# Mutating an antibody Fv against Immunity protein 50

Target, Immunity protein 50: MILEFNELPWSDATLVAVSVDRSNPGNQDEVVVHVRWPDGRNEQVTFVECRGARLALNFGVLGEDTIERAYVDDGSEVLADCRQRWAASGVLLPELQCFRIETCTTGSSLDILAMSWQVDPQ

Starting Fv, numbered sequentially along each chain: VH: EVKLEESGGGLVQPGGSMKLSCAASGFKFNRHSINWVRQSPEKGLEWVAEIRSRTNSYAIYYAESVKERFTILRDDSKSSVYLQMNSLRAEDTGIYYCSRLPTGLSSNENDLRNVWGAGTTVTVSS VL: DIQMTQSPTSLSASVGETVTITCRTSENIFTYLTWYQQKQGKSPQVLVYNADYLEDGVPSRFSGSGSGTQYSLKINSLQPEDFGTYYCQHYSKYPYTFGGGTKLEIK

Predicted structure:
């Protein structure tokens, strides 16, 4: 549910890792974001049936990369561009959303285009 | 229709071996962890093993009581999970379920997070 | 291993009553808790996951709550089909463990 993504305790969470497995393309197009929530739990957020991802990652800062905010970006240009490219091939993606994650420690950002997502303990 | 279907149970002598199978249908099997859970009157419900999906590198976990005797395996091309049980003991007697346990949250409106099979009975007796 | 203590072990109640079953854990499980119902001769069925999320198709008279080491399942206005055995299970860390069960019987 869209509101449930925004309601996760993103503020002051730690971005621990981002992983992408490209070995099964088309069948398993996923981005996995590993987080530690403010209460100390470790979970992974898996974005499922992805159609794109833009990762702007900054490095070189000693310390945890704290998430400033994460949300469903209804006005995403990355989403609009992706939908337009698929529509030119006759494919409509009405369920596709852009999930945006921004960090304050490094100033990194993730834009992930996915059909759905899930959260699992780790 | 989403379902899990166990098979392979039966009577076996202590020290023997048995292989259980779990066939899945009606969902995207390769995206899910699958668990074996057993039930007996003496111990109630007892988690036995989990094999995670490709997303989690097929990680495998066992209950201490079965570690090094049982092996969980999956074959995504056949939508199946197996439990190879060796050096069986009387305390392994019970009903064995395969299950897709609900362990998280999902935005997928078509996804069933909980699936249990009907179970297959294993009796370890001389 | 995390110990899961359910109370009561058994409970008699009449149709229309409201009952509460509790599950106490030996350490913080961070709401990683599932409630199951098991009818005689059937496999367990999920009622509530993540402590307070109702599984699709489960009647709204069921509700879960709790945090930390104490969790509850509440059943409002019991119906005849609600009698059976209820289990809690955590998935906070390996191994996953279950409570000993609560048998809910018709009075």
């Amino acid at each position: 549910m869209i509101l449930e993504f925004n309601e996760l305790p993103w503020s002051d969470a730690t971005l621990v890792a981002v992983s992408v497995d490209r070995s099964n393309p088309g069948n398993q197009d996923e981005v996995v974001v590993h987080v530690r929530w403010p209460d100390g739990r470790n979970e992974q957020v898996t974005f499922v049936e992805c159609r794109g991802a833009r990762l702007a990652l900054n490095f070189g800062v000693l310390g945890e990369d704290t998430i400033e905010r994460a949300y469903v970006d209804d006005g995403s240009e990355v989403l609009a561009d992706c939908r337009q490219r698929w529509a030119a091939s006759g494919v409509l993606l009405p369920e596709l959303q852009c999930f945006r994650i921004e960090t304050c420690t490094t100033g990194s950002s993730l834009d992930i285009l996915a059909m759905s997502w899930q959260v699992d303990p780790q | 229709e989403v379902k899990l279907e166990e098979s392979g149970g039966g009577l076996v002598q202590p020290g023997g071996s048995m292989k259980l199978s779990c066939a899945a249908s009606g969902f995207k099997f390769n995206r899910h962890s699958i668990n074996w859970v057993r039930q007996s009157p003496e111990k109630g419900l007892e988690w036995v093993a989990e094999i995670r999906s490709r997303t989690n590198s097929y990680a495998i976990y066992y209950a201490e009581s079965v570690k090094e005797r049982f092996t969980i395996l999956r074959d995504d091309s056949k939508s199946s999970v197996y439990l190879q049980m060796n050096s069986l003991r009387a305390e392994d007697t019970g009903i064995y379920y395969c299950s897709r346990l609900p362990t998280g949250l999902s935005s997928n409106e078509n996804d069933l997070r909980n699936v249990w099979g009907a179970g297959t009975t294993v009796t370890v007796s001389s | 291993d995390i110990q899961m203590t359910q109370s009561p072990t058994s409970l008699s109640a009449s149709v229309g009553e409201t009952v509460t079953i509790t599950c106490r854990t030996s350490e913080n499980i961070f709401t990683y808790l599932t409630w199951y119902q098991q009818k005689q001769g059937k496999s367990p069925q999920v009622l509530v996951y993540n402590a307070d999320y109702l599984e699709d198709g489960v009647p709204s008279r069921f509700s879960g709550s709790g945090s930390g080491t104490q969790y509850s399942l509440k059943i409002n206005s019991l119906q005849p089909e609600d009698f059976g055995t209820y289990y809690c299970q955590h998935y906070s860390k390996y191994p996953y463990t279950f409570g000993g069960g609560t048998k809910l019987e018709i009075k």

All structures and binding outcomes here were computed, and none was measured.

1. Once VH L105D + VL Y32D was made, the binder was predicted to grip far more loosely than the starting lead. In CDR-H3, L105 had paired backbones with target V119. In CDR-L1, Y32 had packed against target R41, E43 and P121 and hydrogen-bonded to E43. No reliable pose emerged, perhaps because the added negative charges suited this partly acidic surface poorly.

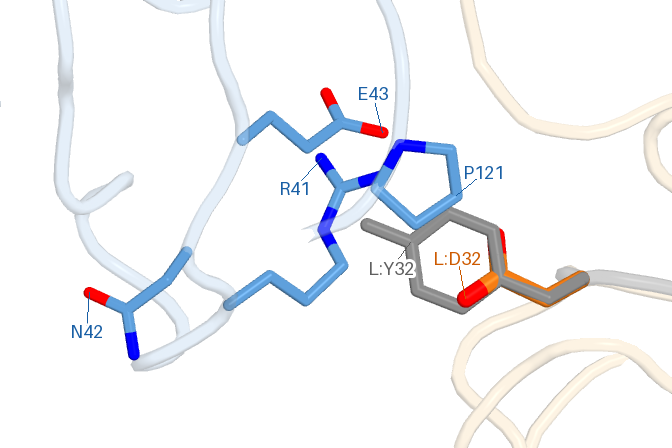
VL Y32D laid onto the earlier pose near target R41, E43 and P121, with the old side chain gray, the new one orange and target residues blue. The close-ups each come from a single predicted structure, whose polar contacts are dashed; the description keeps to bonds found in a majority of the models.

2. The VH S106N + S107V variant's predicted affinity decreased sharply. S106 had only grazed the target, but S107 had packed against target W117 and bonded to its backbone through both main chain and side chain. Valine lacks the hydroxyl for the latter bond, which may explain why no dependable complex was modelled.

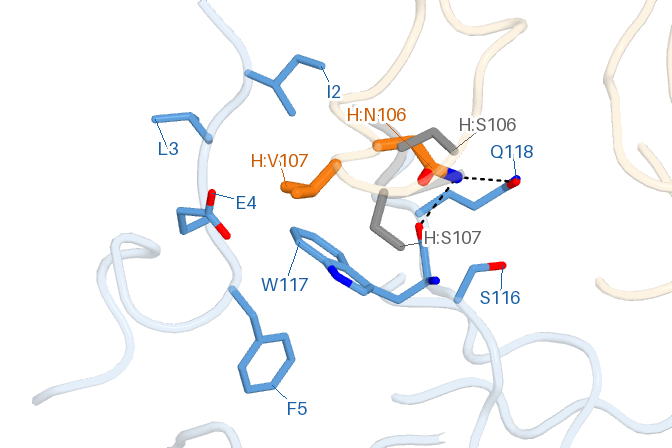
VH S106N + S107V with target I2, L3, W117 and Q118.

3. With VH R52A + VL Y32H, the binder's hold was expected to loosen greatly, and its placement was uncertain. R52, in CDR-H2, had only brushed the target. Suspicion therefore fell on histidine, which may be too short to reproduce the bond from Y32 to target E43, although neither mutation was tested alone.

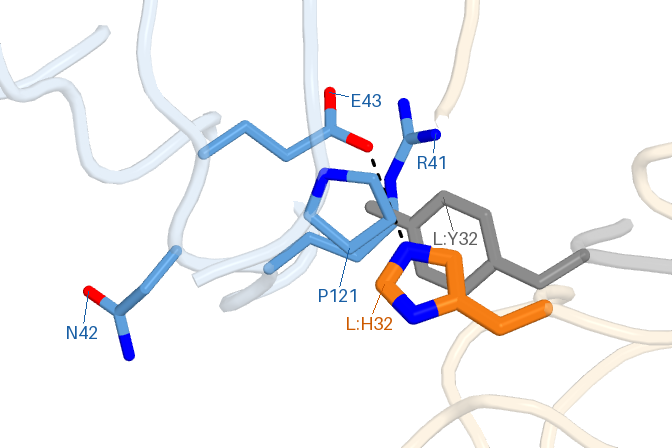
VL Y32H with target R41, E43 and P121.

4. The binder with VH G104N + VL Y32F was predicted to bind far less avidly than the current lead, again without a trustworthy pose. Phenylalanine kept the ring but removed the hydroxyl able to bond to target E43. Asparagine might also have fitted badly where G104 had skimmed target V119 and D120.

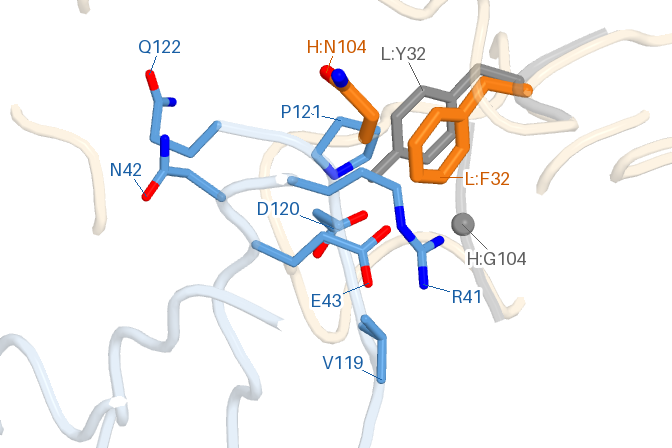
VH G104N + VL Y32F laid onto the earlier pose near target E43, V119 and D120.

5. Under VH N56A + S107V, the modelled interface became much weaker and could not be placed with confidence. Alanine could not make the hydrogen bond from N56, in CDR-H2, to target Q44. S107V had now appeared in two large setbacks, suggesting that the serine mattered.

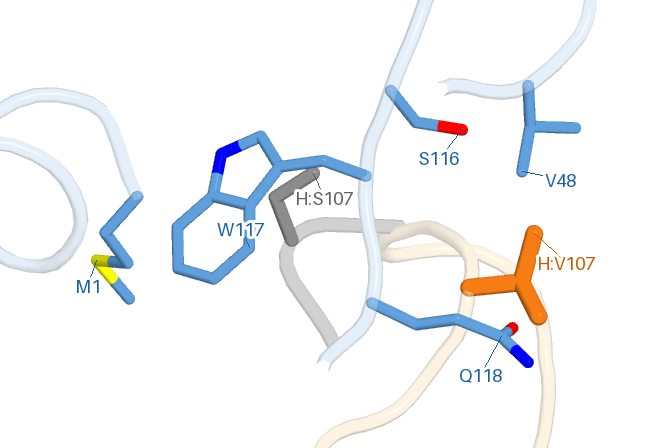
VH S107V laid onto the earlier pose near target S116, W117 and Q118.

6. Once VH G104T + L105Y was made, the binder was predicted to grip more tightly than the current lead. T104 hydrogen-bonded to target E43, packed against E43 and V119, and paired backbones with V119. Y105 kept its own backbone bond to V119, settled against target L3, L8, W117 and V119, and hydrogen-bonded to R41. Its ring probably suited this hydrophobic patch, with the hydroxyl serving the polar rim. Both mutations were carried forward.

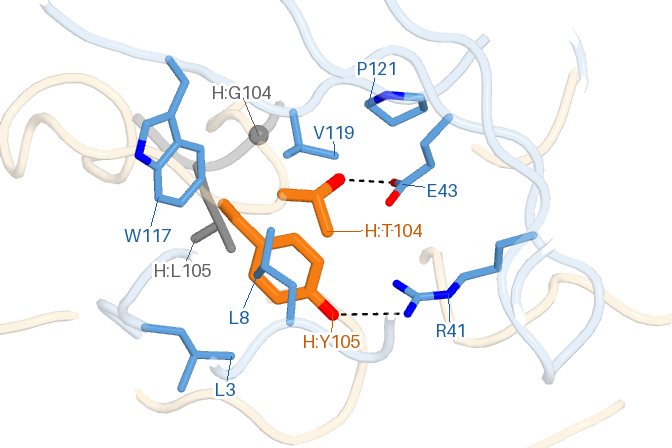
VH G104T + L105Y with target L3, L8, R41, E43, W117 and V119.

7. The VH D111F + VL Y91G variant's computed affinity fell steeply. F111, like the aspartate before it, hardly reached the target, while glycine removed the packing of Y91, in CDR-L3, against target P121. VH T104 traded its bonds to target E43 and V119 for contacts with Q118 and D120, suggesting that CDR-H3 had shifted.

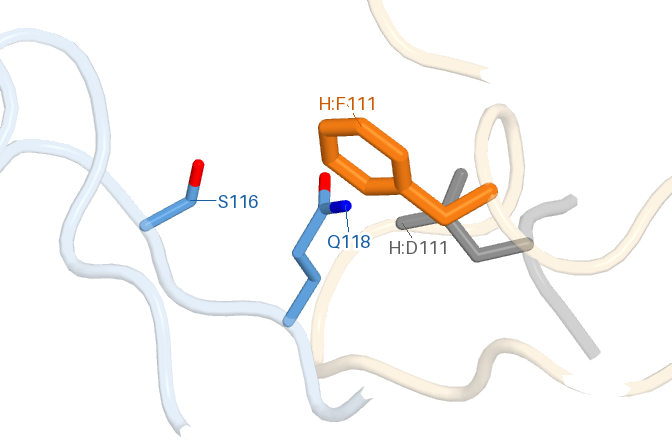
VH D111F with target S116 and Q118.

8. With VH S57K + E109K, the binder's hold was expected to tighten. S57, in CDR-H2, had made no lasting contact, whereas K57 formed a salt bridge with target D21. In CDR-H3, position 109 moved its packing from target I2 to M1. The added positive charge plausibly complemented the acidic surface, even though VL Y91 left target P121. This variant became the current lead.

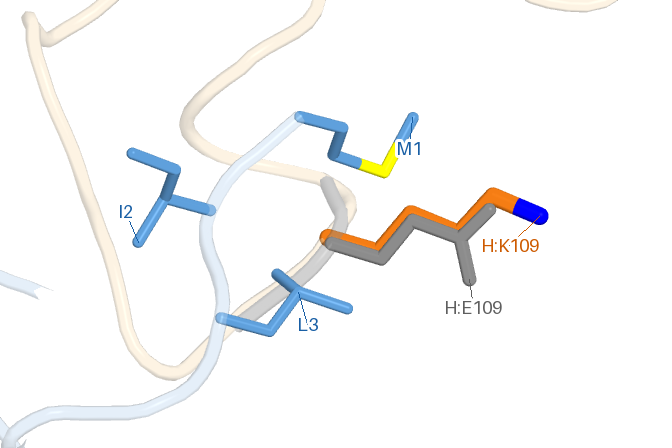
VH E109K with target M1, I2 and L3.

9. The binder with VH L112A + VL F30Y was predicted to bind less avidly than the current lead. L112, in CDR-H3, had rested on target M1, and alanine touched I2 instead. F30, in CDR-L1, had covered target D39, G40 and R41, but tyrosine kept only R41. VH R52 and S106 also lost hydrogen bonds, which new contacts with target M1 apparently did not offset.

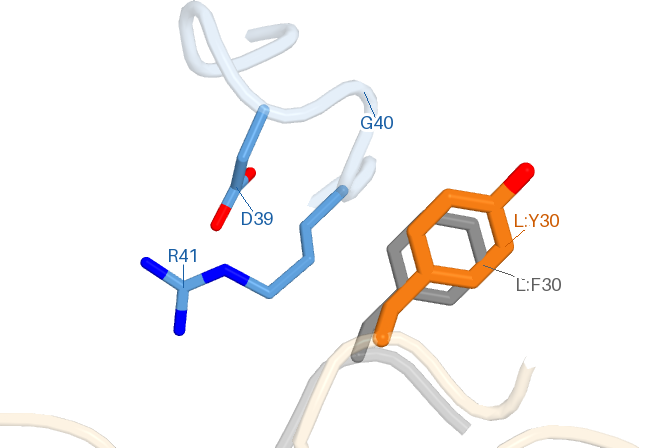
VL F30Y with target D39, G40 and R41.

10. Under VH S107T + VL Y32L, the computed interface became far weaker. T107 still packed against target W117 but lost both hydrogen bonds, so a hydroxyl alone seemed insufficient, and branching may have hindered close backbone approach. L32 kept target P121 but gave up R41 and E43. VH Y105 also lost its bond to target R41.

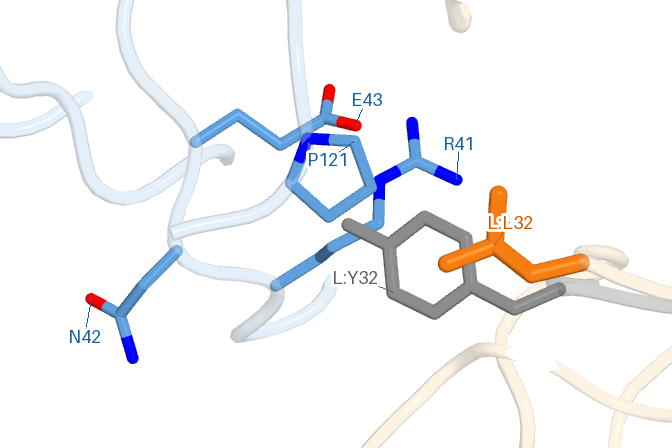
VL Y32L with target R41, E43 and P121.

11. Once VH R52K + N56R was made, the binder was predicted to grip more loosely than the current lead. R52 had by then been bonding to the backbone of target P121 and Q122, and lysine scarcely reached P121. R56 took over those bonds and kept the one to target Q44, so the contacts did not readily explain the decline.

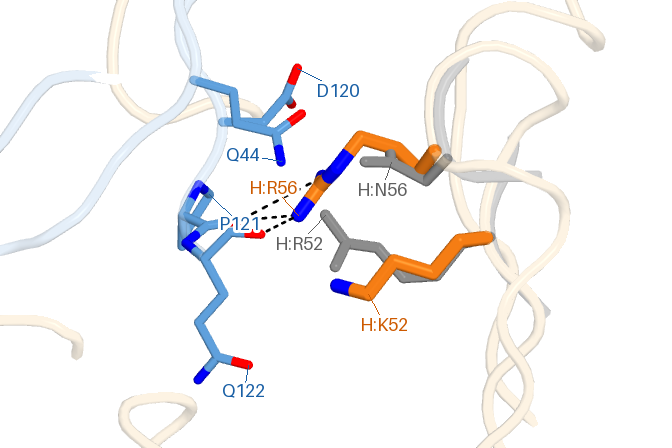
VH R52K + N56R with target Q44, P121 and Q122.

12. The VH Y105D + VL F30Y variant's predicted affinity dropped heavily, and no credible pose was found. Y105 had lain against target I2, L8, W117 and V119, where a small, charged aspartate would be costly to bury. F30Y, already part of a weaker variant, may have contributed.

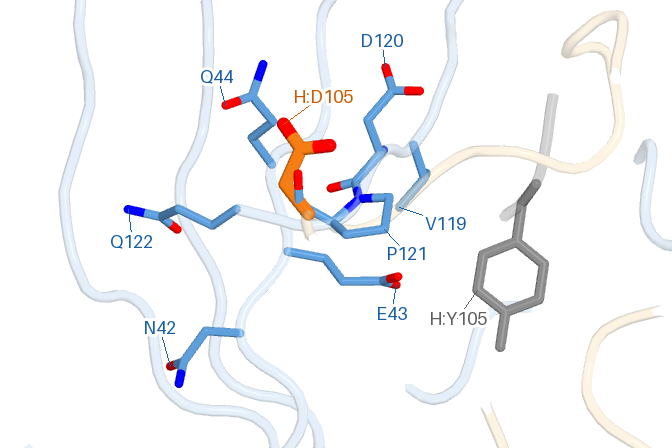
VH Y105D laid onto the earlier pose near target E43, V119 and D120.

13. With VH T103L + N114L, both in CDR-H3, the binder's hold was expected to tighten. L103 packed against target Q118 and D120 just as threonine had, and neither residue at 114 made steady contact. The contacts left the gain unexplained, though the leucines may have helped shape the loop. Both were kept.

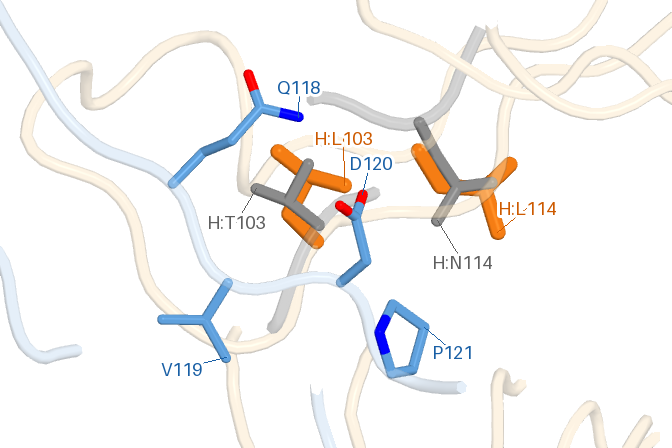
VH T103L + N114L with target Q118 and D120.

14. The binder with VH S53Y + N56H was predicted to bind more avidly than the current lead. In CDR-H2, S53 had stayed clear of the target, but Y53 hydrogen-bonded to target Q118 and D120 and packed against D120. H56 exchanged a bond to target Q44 for one to D120, while packing against Q44, D120 and Q122. VH R52 gained a salt bridge to target D120, and VH R54 replaced K57 as the partner of target D21. Surrounding D120 with hydrogen-bond donors probably helped. The pair was carried forward.

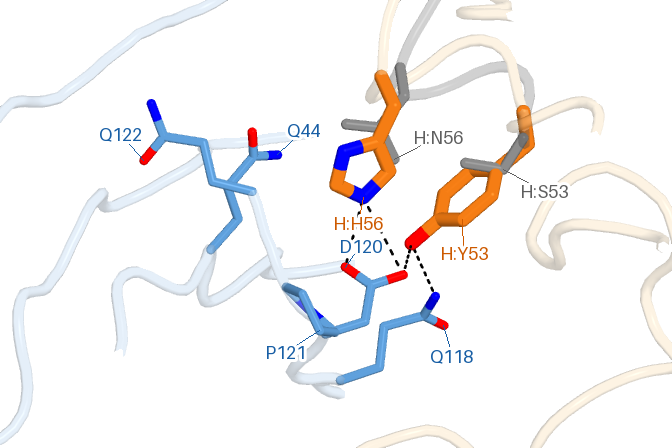
VH S53Y + N56H with target Q44, Q118, D120 and Q122.

15. Under VH Y53S + D111N, the modelled interface became much weaker. Serine lost the tyrosine's contacts with target Q118 and D120, and the salt bridges from VH R52 and R54 disappeared too. N111 still only grazed target Q118. This pointed to Y53, although both variants that replaced D111 fared badly, so the aspartate may have mattered indirectly.

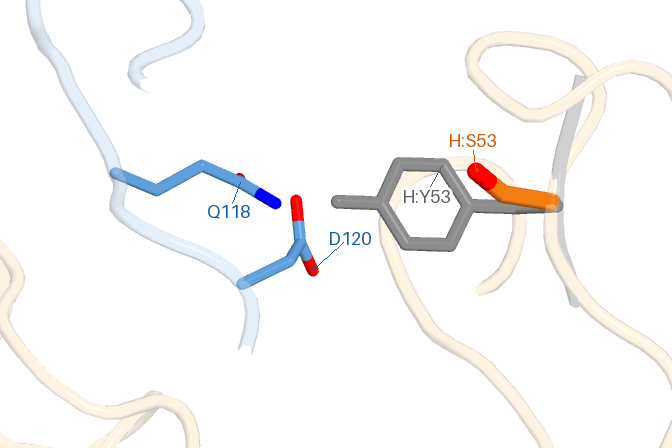
VH Y53S with target Q118 and D120.

The best design was variant 14, predicted to bind far better than the starting Fv and with a confidently modelled interface. It carried VH S53Y + N56H + S57K + T103L + G104T + L105Y + E109K + N114L, with VL unchanged.

Its sequence: VH: EVKLEESGGGLVQPGGSMKLSCAASGFKFNRHSINWVRQSPEKGLEWVAEIRYRTHKYAIYYAESVKERFTILRDDSKSSVYLQMNSLRAEDTGIYYCSRLPLTYSSNKNDLRLVWGAGTTVTVSS VL: DIQMTQSPTSLSASVGETVTITCRTSENIFTYLTWYQQKQGKSPQVLVYNADYLEDGVPSRFSGSGSGTQYSLKINSLQPEDFGTYYCQHYSKYPYTFGGGTKLEIK

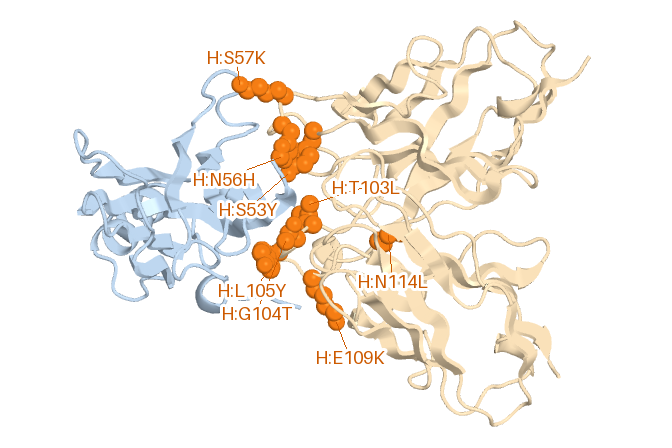
The whole final complex, with the target pale blue, the binder pale orange and side chains that differ from the start as orange spheres.

The predictions favored a CDR-H3 that paired backbones with the target strand at W117 and V119. The best arrangement had an unbranched serine at VH 107, a threonine at VH 104 bonding to target E43, and a tyrosine at VH 105 covering the hydrophobic patch around target L8, W117 and V119.

Around the target's acidic residues, they favored positive charges and hydrogen-bond donors: VH R52, Y53 and H56 at D120, VH R54 at D21, and VH R31 at E49. On VL, they favored F30 against target R41 and a tyrosine at 32, whose hydroxyl could reach target R41 and E43.

They disfavored aspartate at VH 105, branched side chains at VH 107, shrinking VH Y53, and every tested replacement of VL Y32, VL F30, VH R52 or VH D111. Because mutations always came in pairs, each single-position preference remained an inference.